# A nanobody against an Hpt domain-containing protein

The nanobody covered a largely helical surface of an Hpt domain-containing protein from Hypnocyclicus thermotrophus, where charged side chains lie beside cysteines and nonpolar residues. All structures and binding effects here are model predictions, not experimental findings.

Target sequence: MVIIMTNEELKKIFLENNNKILNNLDKNNDNYRQAIHKLCSIAMCFDDDIVIDLSIEIAENKENKKLVKEKLDNLNNYIQINYKNY

Starting nanobody: QVQLVESGGGLVQPGGSLRLSCAASGFTFSDFDMNWYRQVPGQGLEWVTSILIDGMLLYADSVKGRFTVSRDNPKSTVSLQMNSLKPEDTGVYYCMALNPENPRDLHWGQGTQVTVSS

Predicted structure:
């Protein structure tokens, strides 16, 4: 048995981490910083330039909470539409 | 120029241990978050662990409790201690350096093979 995250597990982990970011937007705490770092690290596993580029843009702008929310909502929607069979 | 060179891979039996090392040069190591990924050829890349510039440690659930990541900033190295190895840990292990202030400034190593087999 190969320990490679299944596509379903990858999607689940990514969306859970994105929700952690959303739930901590109005806080400057370790949970927010950890979740922002994890965003880019997990995004690399998708091998999808849209996922990667949006994730990097969010991390580059982590102090702009309005932009983070807007872009993260877009990213979540992209995942739901384009990875729905995951 | 930037280099990340992984080492320490090999063939090991289930239940065994290996220690991987990643030697970095060509950038300010202490400014970069360090990451380990693994991949079976022809399959997706799996994030394994990260050690952030503030010392925070992150682990994938599949390796938590068995793997330990550490860094030595004066020596510009990151290490991965892998204990209680299973056949499903088999793959090519890559280190990756990520600048949290400029995430497009990222660098990959060439990988080291880990094979866990009887």
């Amino acid at each position: 048995m190969v320990i490679i995250m299944t596509n379903e597990e990858l999607k689940k982990i990514f969306l859970e981490n994105n929700n952690k970011i959303l739930n901590n937007l109005d806080k400057n705490n370790d949970n927010y910083r950890q979740a922002i770092h994890k965003l880019c690290s997990i995004a690399m596993c998708f091998d999808d330039d849209i996922v990667i580029d949006l994730s990097i843009e969010i991390a580059e702008n982590k102090e702009n909470k309005k932009l983070v929310k807007e872009k993260l909502d877009n990213l979540n929607n992209y995942i739901q539409i384009n990875y729905k069979n995951y | 120029q930037v280099q990340l060179v992984e080492s320490g891979g090999g063939l090991v039996q289930p239940g065994g241990s290996l220690r991987l090392s990643c030697a970095a040069s060509g950038f300010t190591f202490s400014d970069f978050d360090m990451n380990w990924y693994r991949q079976v050829p022809g399959q997706g890349l799996e994030w394994v662990t990260s050690i952030l510039i503030d010392g925070m440690l992150l682990y994938a659930d599949s390796v938590k409790g068995r793997f330990t990541v550490s860094r030595d900033n004066p020596k510009s190295t990151v290490s991965l201690q892998m204990n209680s190895l299973k056949p499903e840990d088999t793959g090519v292990y890559y280190c990756m350096a990520l600048n949290p202030e400029n995430p497009r400034d990222l660098h990959w190593g060439q990988g080291t093979q880990v094979t866990v087999s009887s």

Numbering is sequential along each chain. At the start, the binder's framework Trp47 rested on target Cys45, and its CDR3 loop supplied the other contacts: Leu98 with target Cys40, Pro103 with Cys40, Ile56, Ala59 and Glu60, and Arg104 with Ile56. Binder Glu101 and Arg104 formed salt bridges to target Lys62 and Glu60, respectively. Each round mutated the running best.

## Round 1: L58F + L98F

Our model estimated that L58F + L98F diminished binding. In CDR2, Phe58 met target Met5, Leu10, Ile42 and Cys45, where leucine had no steady partner. In CDR3, Phe98 added target Met44 to Cys40. However, the binder shifted, pulling its Pro103 off Ala59 and Arg104 off Ile56, which may have outweighed the aromatic packing.

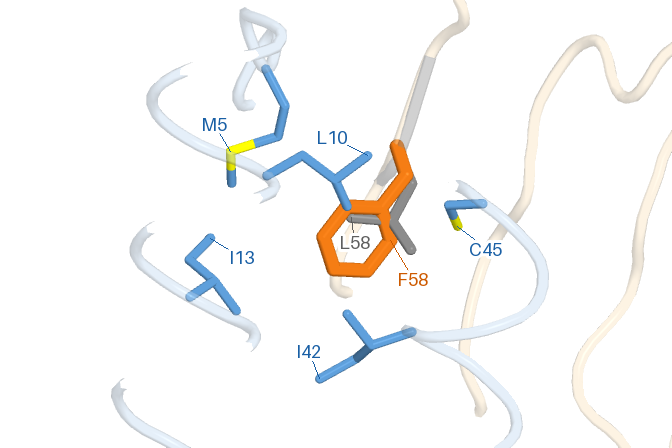
L58F near target Met5, Leu10, Ile42 and Cys45, with the old binder laid onto the new pose (old side chain gray, new orange, target blue). Only one of the repeated predictions is pictured each time, with dashes for its possible hydrogen bonds; the text counts only contacts that most of the models share.

## Round 2: M56Q + L58I + N102Q + L106N

The M56Q + L58I + N102Q + L106N variant was predicted to bind far more strongly, and became the running best. Two previously idle CDR2 positions engaged the target: Gln56 lay against Asp30 and hydrogen-bonded to Gln34, while Ile58 packed against Gln34 and Lys38. Binder Ser50 also gained target His37, and Asp54 paired with Arg33. CDR3's Gln102 and Asn106 only grazed the surface, so CDR2 was the likelier source of the gain, though no mutation was isolated.

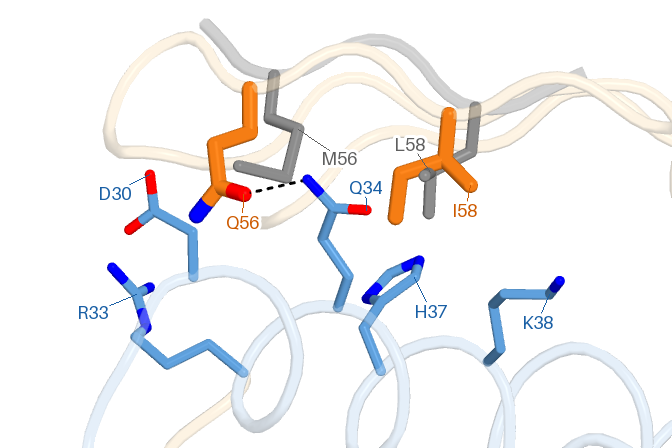
M56Q and L58I with target Asp30, Arg33, Gln34, His37 and Lys38.

## Round 3: D33H + L52T + D54Y + L98V

Under D33H + L52T + D54Y + L98V, the interface was expected to become much weaker, and no reliable pose emerged. Binder Asp33 in CDR1 had hydrogen-bonded to target His37, Leu52 had packed against that ring, and Asp54 had paired with Arg33. Removing two carboxylates and shortening two leucines plausibly stripped too much support.

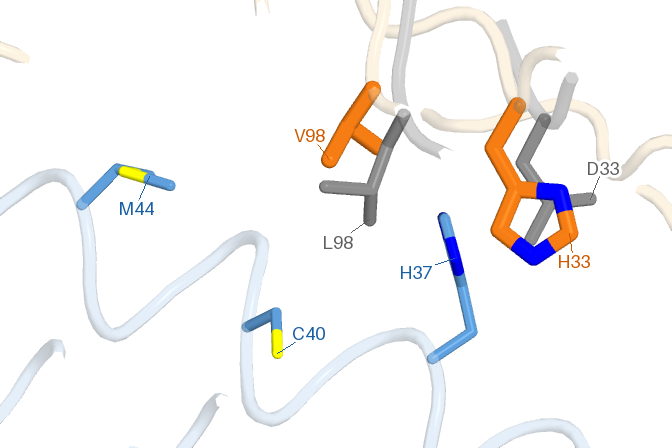
D33H and L98V with target His37, Cys40 and Met44.

## Round 4: I58L + M96R + N106G

Our model estimated that I58L + M96R + N106G sharply reduced binding. The binder docked differently, with Leu58 on target Ile13 instead of Gln34 and Lys38. CDR3's Arg96 and Gly106 lost their predecessors' faint contact with target Met44, whose nonpolar side chain would offer an arginine little.

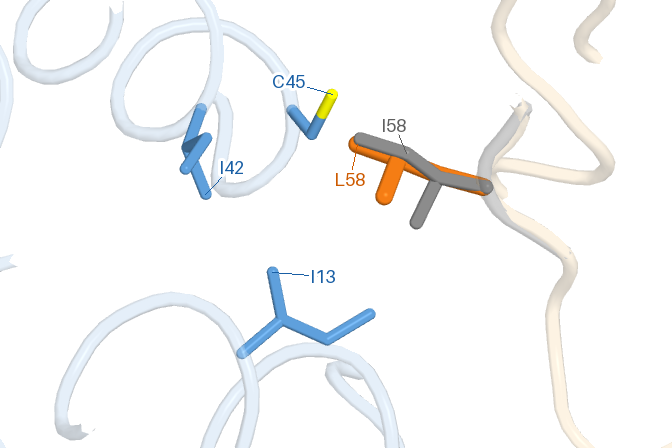
I58L with target Ile13, Ile42 and Cys45, the old binder laid onto the new pose.

## Round 5: N35D + D54Y + I58L + L98T

For N35D + D54Y + I58L + L98T, predicted binding was far below that of the running best, and the complex could not be placed with confidence. CDR1's Asn35 had hydrogen-bonded to target His37 and Ser41, and aspartate lacks its donor group. Tyr54 could not replace the salt bridge to target Arg33, but the four effects could not be separated.

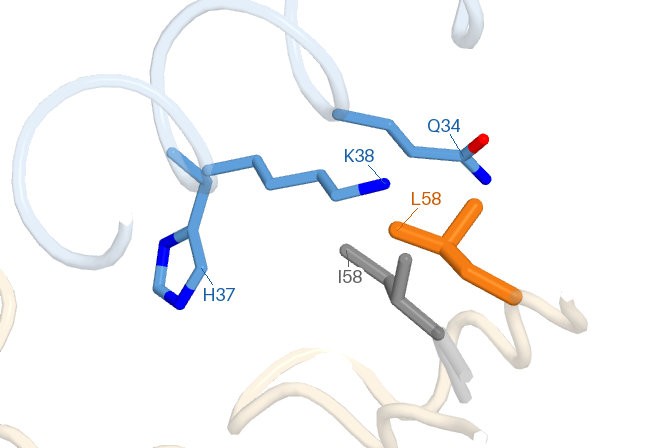
I58L with target Gln34, His37 and Lys38.

## Round 6: I53V + P103D

Under I53V + P103D, the modelled interface weakened greatly and had no dependable pose. CDR2's Ile53 had lacked a steady contact, whereas Pro103 had nestled against target Cys40, Ile56 and Glu60. Aspartate there would remove a rigid nonpolar ring and bring negative charge near Glu60, making it the likelier cause.

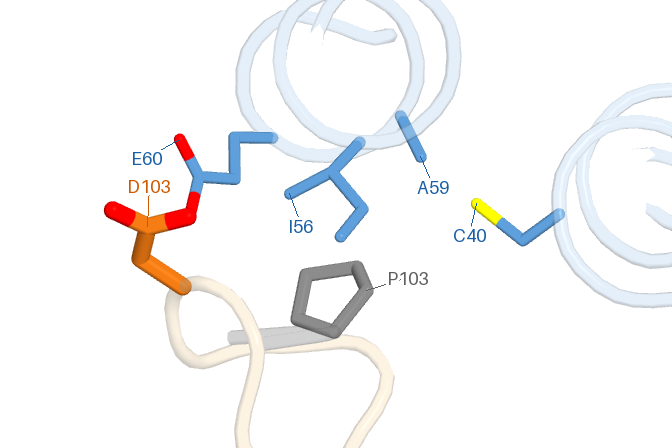
P103D with target Cys40, Ile56, Ala59 and Glu60, the variant laid onto the earlier pose.

## Round 7: I53V + P100I

Our model estimated that I53V + P100I boosted binding, and both mutations were carried forward. CDR3's Pro100 had only brushed target Lys62, but isoleucine found suitably nonpolar partners in Ile36 and Cys40. Binder Trp47 gained target Ile42, while Asn35 lost its bond to Ser41. Val53 made no steady contact, and its tolerance here pointed further to P103D in the previous round.

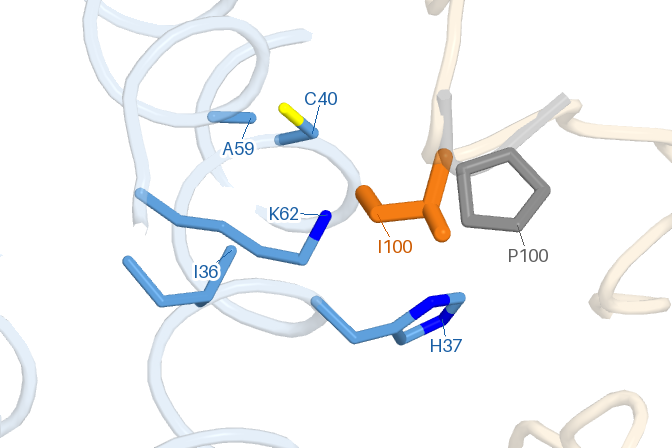
P100I with target Ile36, His37, Cys40, Ala59 and Lys62.

## Round 8: N35Y + R104W

The N35Y + R104W variant was predicted to bind much more weakly. Binder Asn35 had bonded to target His37, and Arg104 had by now paired with Asp53 while lying on Ile56. In a different pose, Tyr35 reached target Ser41 and Met44, and Trp104 leaned on Glu60. The bulky rings apparently could not make up for the original polar contacts.

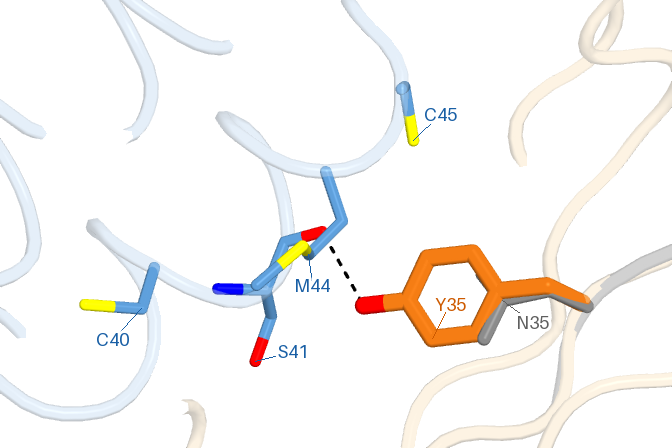
N35Y with target Cys40, Ser41, Met44 and Cys45, the old binder laid onto the new pose.

## Round 9: Q56E + I58L + E101D

Under Q56E + I58L + E101D, the interface was expected to be far weaker. Binder Glu56 lost the hydrogen bond to target Gln34, perhaps repelled by nearby Asp30. Leu58 kept Lys38 but let go of Gln34 and His37. Asp101, one carbon shorter than glutamate, no longer formed the salt bridge to target Lys62.

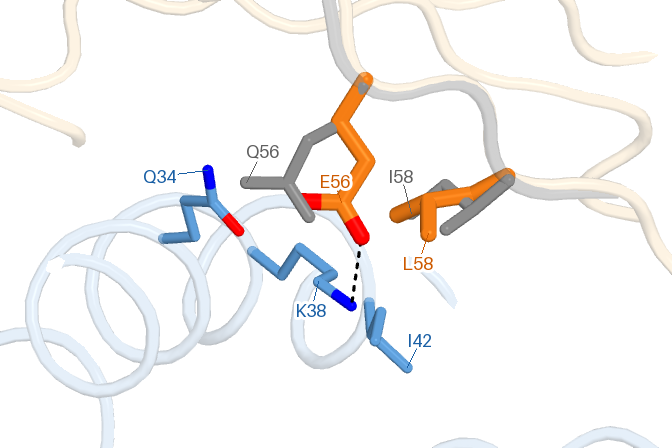
I58L and Q56E with target Gln34, Lys38 and Ile42, the old binder laid onto the new pose.

## Round 10: S50Q + I58L + M96L

Our model estimated that S50Q + I58L + M96L greatly diminished binding, and gave no trustworthy pose. CDR2's small Ser50 had hydrogen-bonded to target His37, which Ile58 also touched, so glutamine may have crowded this spot. Binder Met96 had only skimmed target Met44.

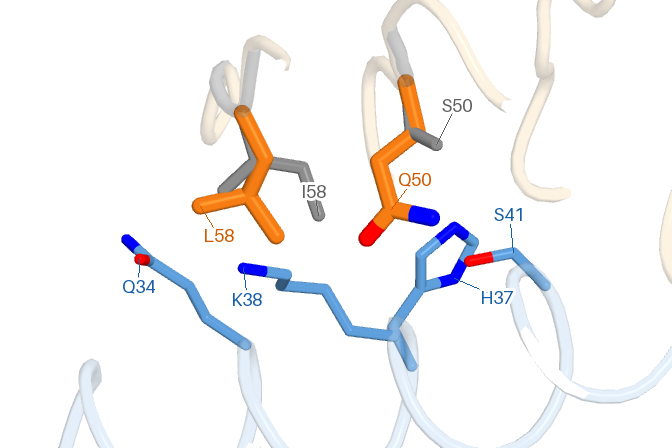
S50Q and I58L with target Gln34, His37, Lys38 and Ser41, the variant laid onto the earlier pose.

## Round 11: L52F + R104G

For L52F + R104G, computed binding fell far short of the running best. The binder settled differently, with Phe52 on target Lys38, Ser41 and Ile42 instead of His37. Gly104, lacking a side chain, gave up both the Asp53 salt bridge and the Ile56 packing, so contacts in two loops were disturbed together.

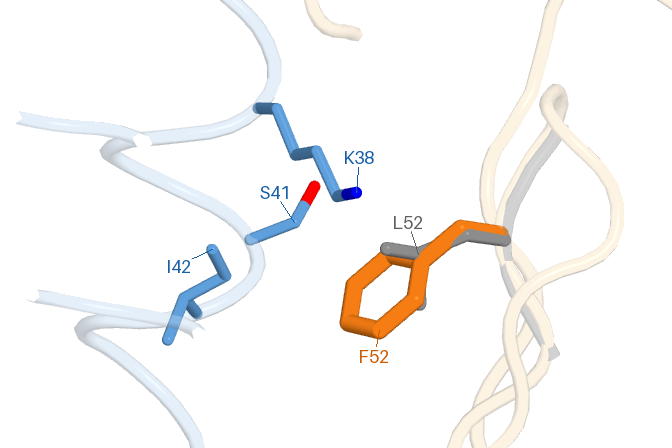
L52F with target Lys38, Ser41 and Ile42, the old binder laid onto the new pose.

## Round 12: P103A + R104T + N106T

Under P103A + R104T + N106T, the predicted interface became much weaker. Binder Ala103 kept target Ile56 and gained a backbone hydrogen bond to Glu60, but lost Cys40. Thr104 also kept Ile56, yet had no charge to pair with Asp53, and Thr106 stayed marginal. The pose shifted, suggesting that Ile56 packing was not enough to hold the loop in place.

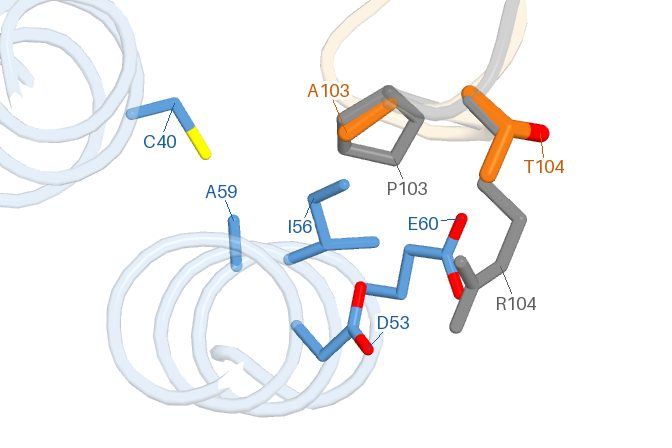
P103A and R104T with target Cys40, Asp53, Ile56, Ala59 and Glu60.

## Round 13: D54S + L98R

Our model estimated that D54S + L98R cut binding steeply. Binder Asp54 had only grazed target Arg33 in the running best, and serine made no steady contact. Arg98, like leucine, touched the target lightly. These changes explained little directly, but binder Trp47 lost target Ile42, and Gln56 lost Asp30 and its hydrogen bond to Gln34.

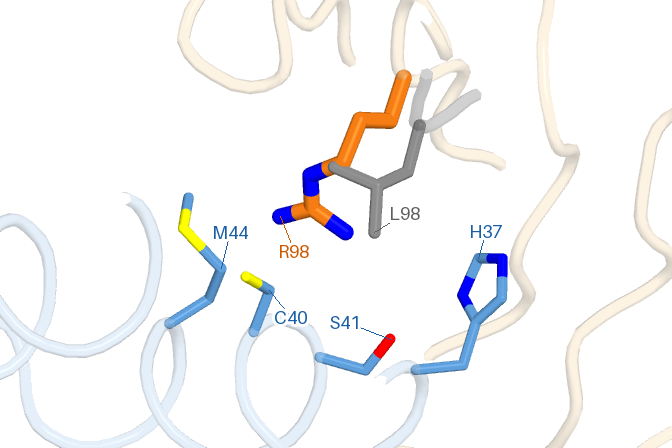
L98R with target His37, Cys40, Ser41 and Met44.

## Round 14: N35T + D54E + M96F + R104I

The N35T + D54E + M96F + R104I variant was expected to bind far less well, and its pose was uncertain. Binder Ile104 could not form arginine's salt bridge to target Asp53, and Thr35 replaced a hydrogen-bond partner of His37. Positions 54 and 96 had made only faint contacts, and no single cause was established.

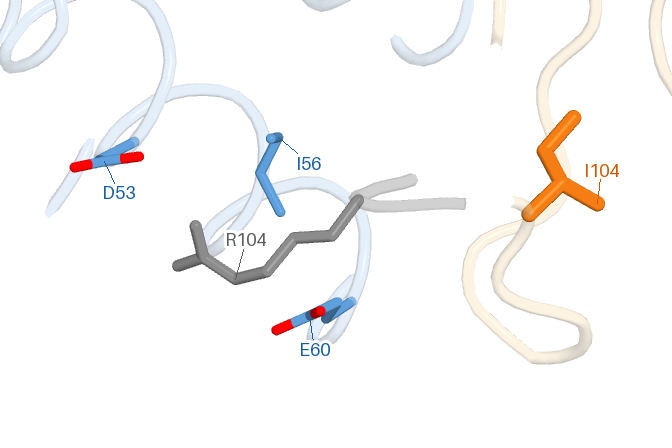
R104I with target Asp53, Ile56 and Glu60, the variant laid onto the earlier pose.

## Round 15: L98F + N106K

Under L98F + N106K, the modelled interface weakened markedly. Both longer side chains packed against target Met44, and Phe98 also against Cys40. But the binder shifted, separating its Trp47 from target Ile42, Ser50 from His37 and Pro103 from Cys40. As in round 1, bulk at position 98 may have displaced better contacts.

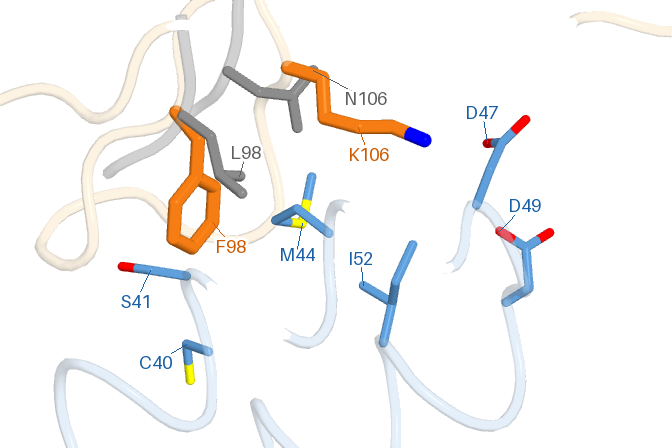
L98F and N106K with target Cys40, Ser41, Met44, Asp47, Asp49 and Ile52, the old binder laid onto the new pose.

## Round 16: F32Y + N35P + I100P

Our model estimated that F32Y + N35P + I100P strengthened binding, and all three were kept. Binder Pro35 packed against target His37 in place of asparagine's hydrogen bond, showing that this bond was dispensable. The restored Pro100 traded Ile36 and Cys40 packing for a backbone hydrogen bond to Lys62, and Met96 settled onto Met44. CDR1's Tyr32 had no steady contact, and no mutation could be credited alone.

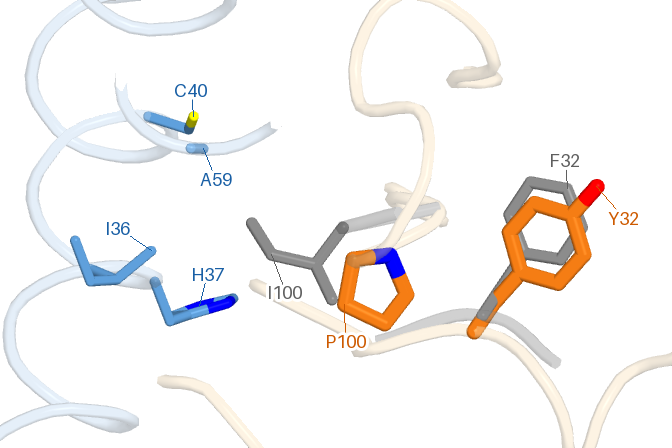
I100P and F32Y with target Ile36, His37, Cys40 and Ala59.

## What the predictions favored

The best design came from round 16 and carried F32Y + N35P + I53V + M56Q + L58I + N102Q + L106N. It had a confidently modelled interface and was predicted to bind far better than the start.

Final nanobody: QVQLVESGGGLVQPGGSLRLSCAASGFTFSDYDMPWYRQVPGQGLEWVTSILVDGQLIYADSVKGRFTVSRDNPKSTVSLQMNSLKPEDTGVYYCMALNPEQPRDNHWGQGTQVTVSS

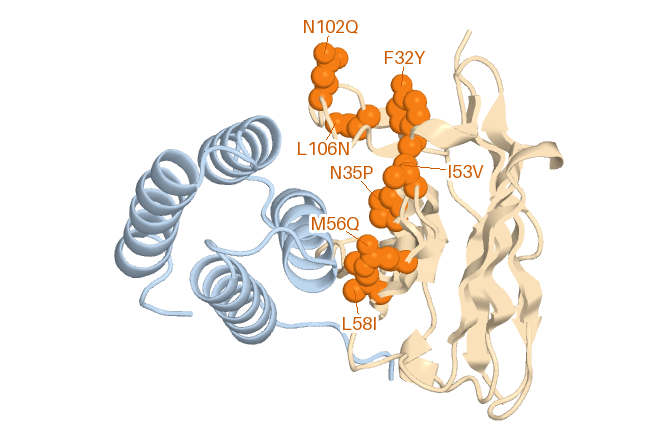
The final complex, with the target pale blue, the binder pale orange and side chains differing from the start as orange spheres.

The predictions favored surrounding target His37 with modestly sized binder side chains: Asp33 and Ser50 for hydrogen bonds, and Pro35, Leu52 and Ile58 for packing. Beside them, neutral Gln56 suited target Gln34 and Asp30, and Asp54 complemented Arg33. In CDR3, they favored Pro103 against target Cys40 and Ile56, a long acidic Glu101 for Lys62, and a basic Arg104 for Asp53. Position 100 accepted proline or isoleucine. Binder Met96 and framework Tyr37, Leu45, Trp47 and Trp108 covered the target's largely nonpolar stretch from Ser41 to Cys45.

Although mutations always came in combinations, the predictions argued against replacing binder Pro103 or Arg104, returning Ile58 to leucine, or placing acid at position 56. They also disfavored enlarging positions 50, 52 and 98 or putting an aromatic ring at 35, since such variants moved or lost the pose even when they gained contacts.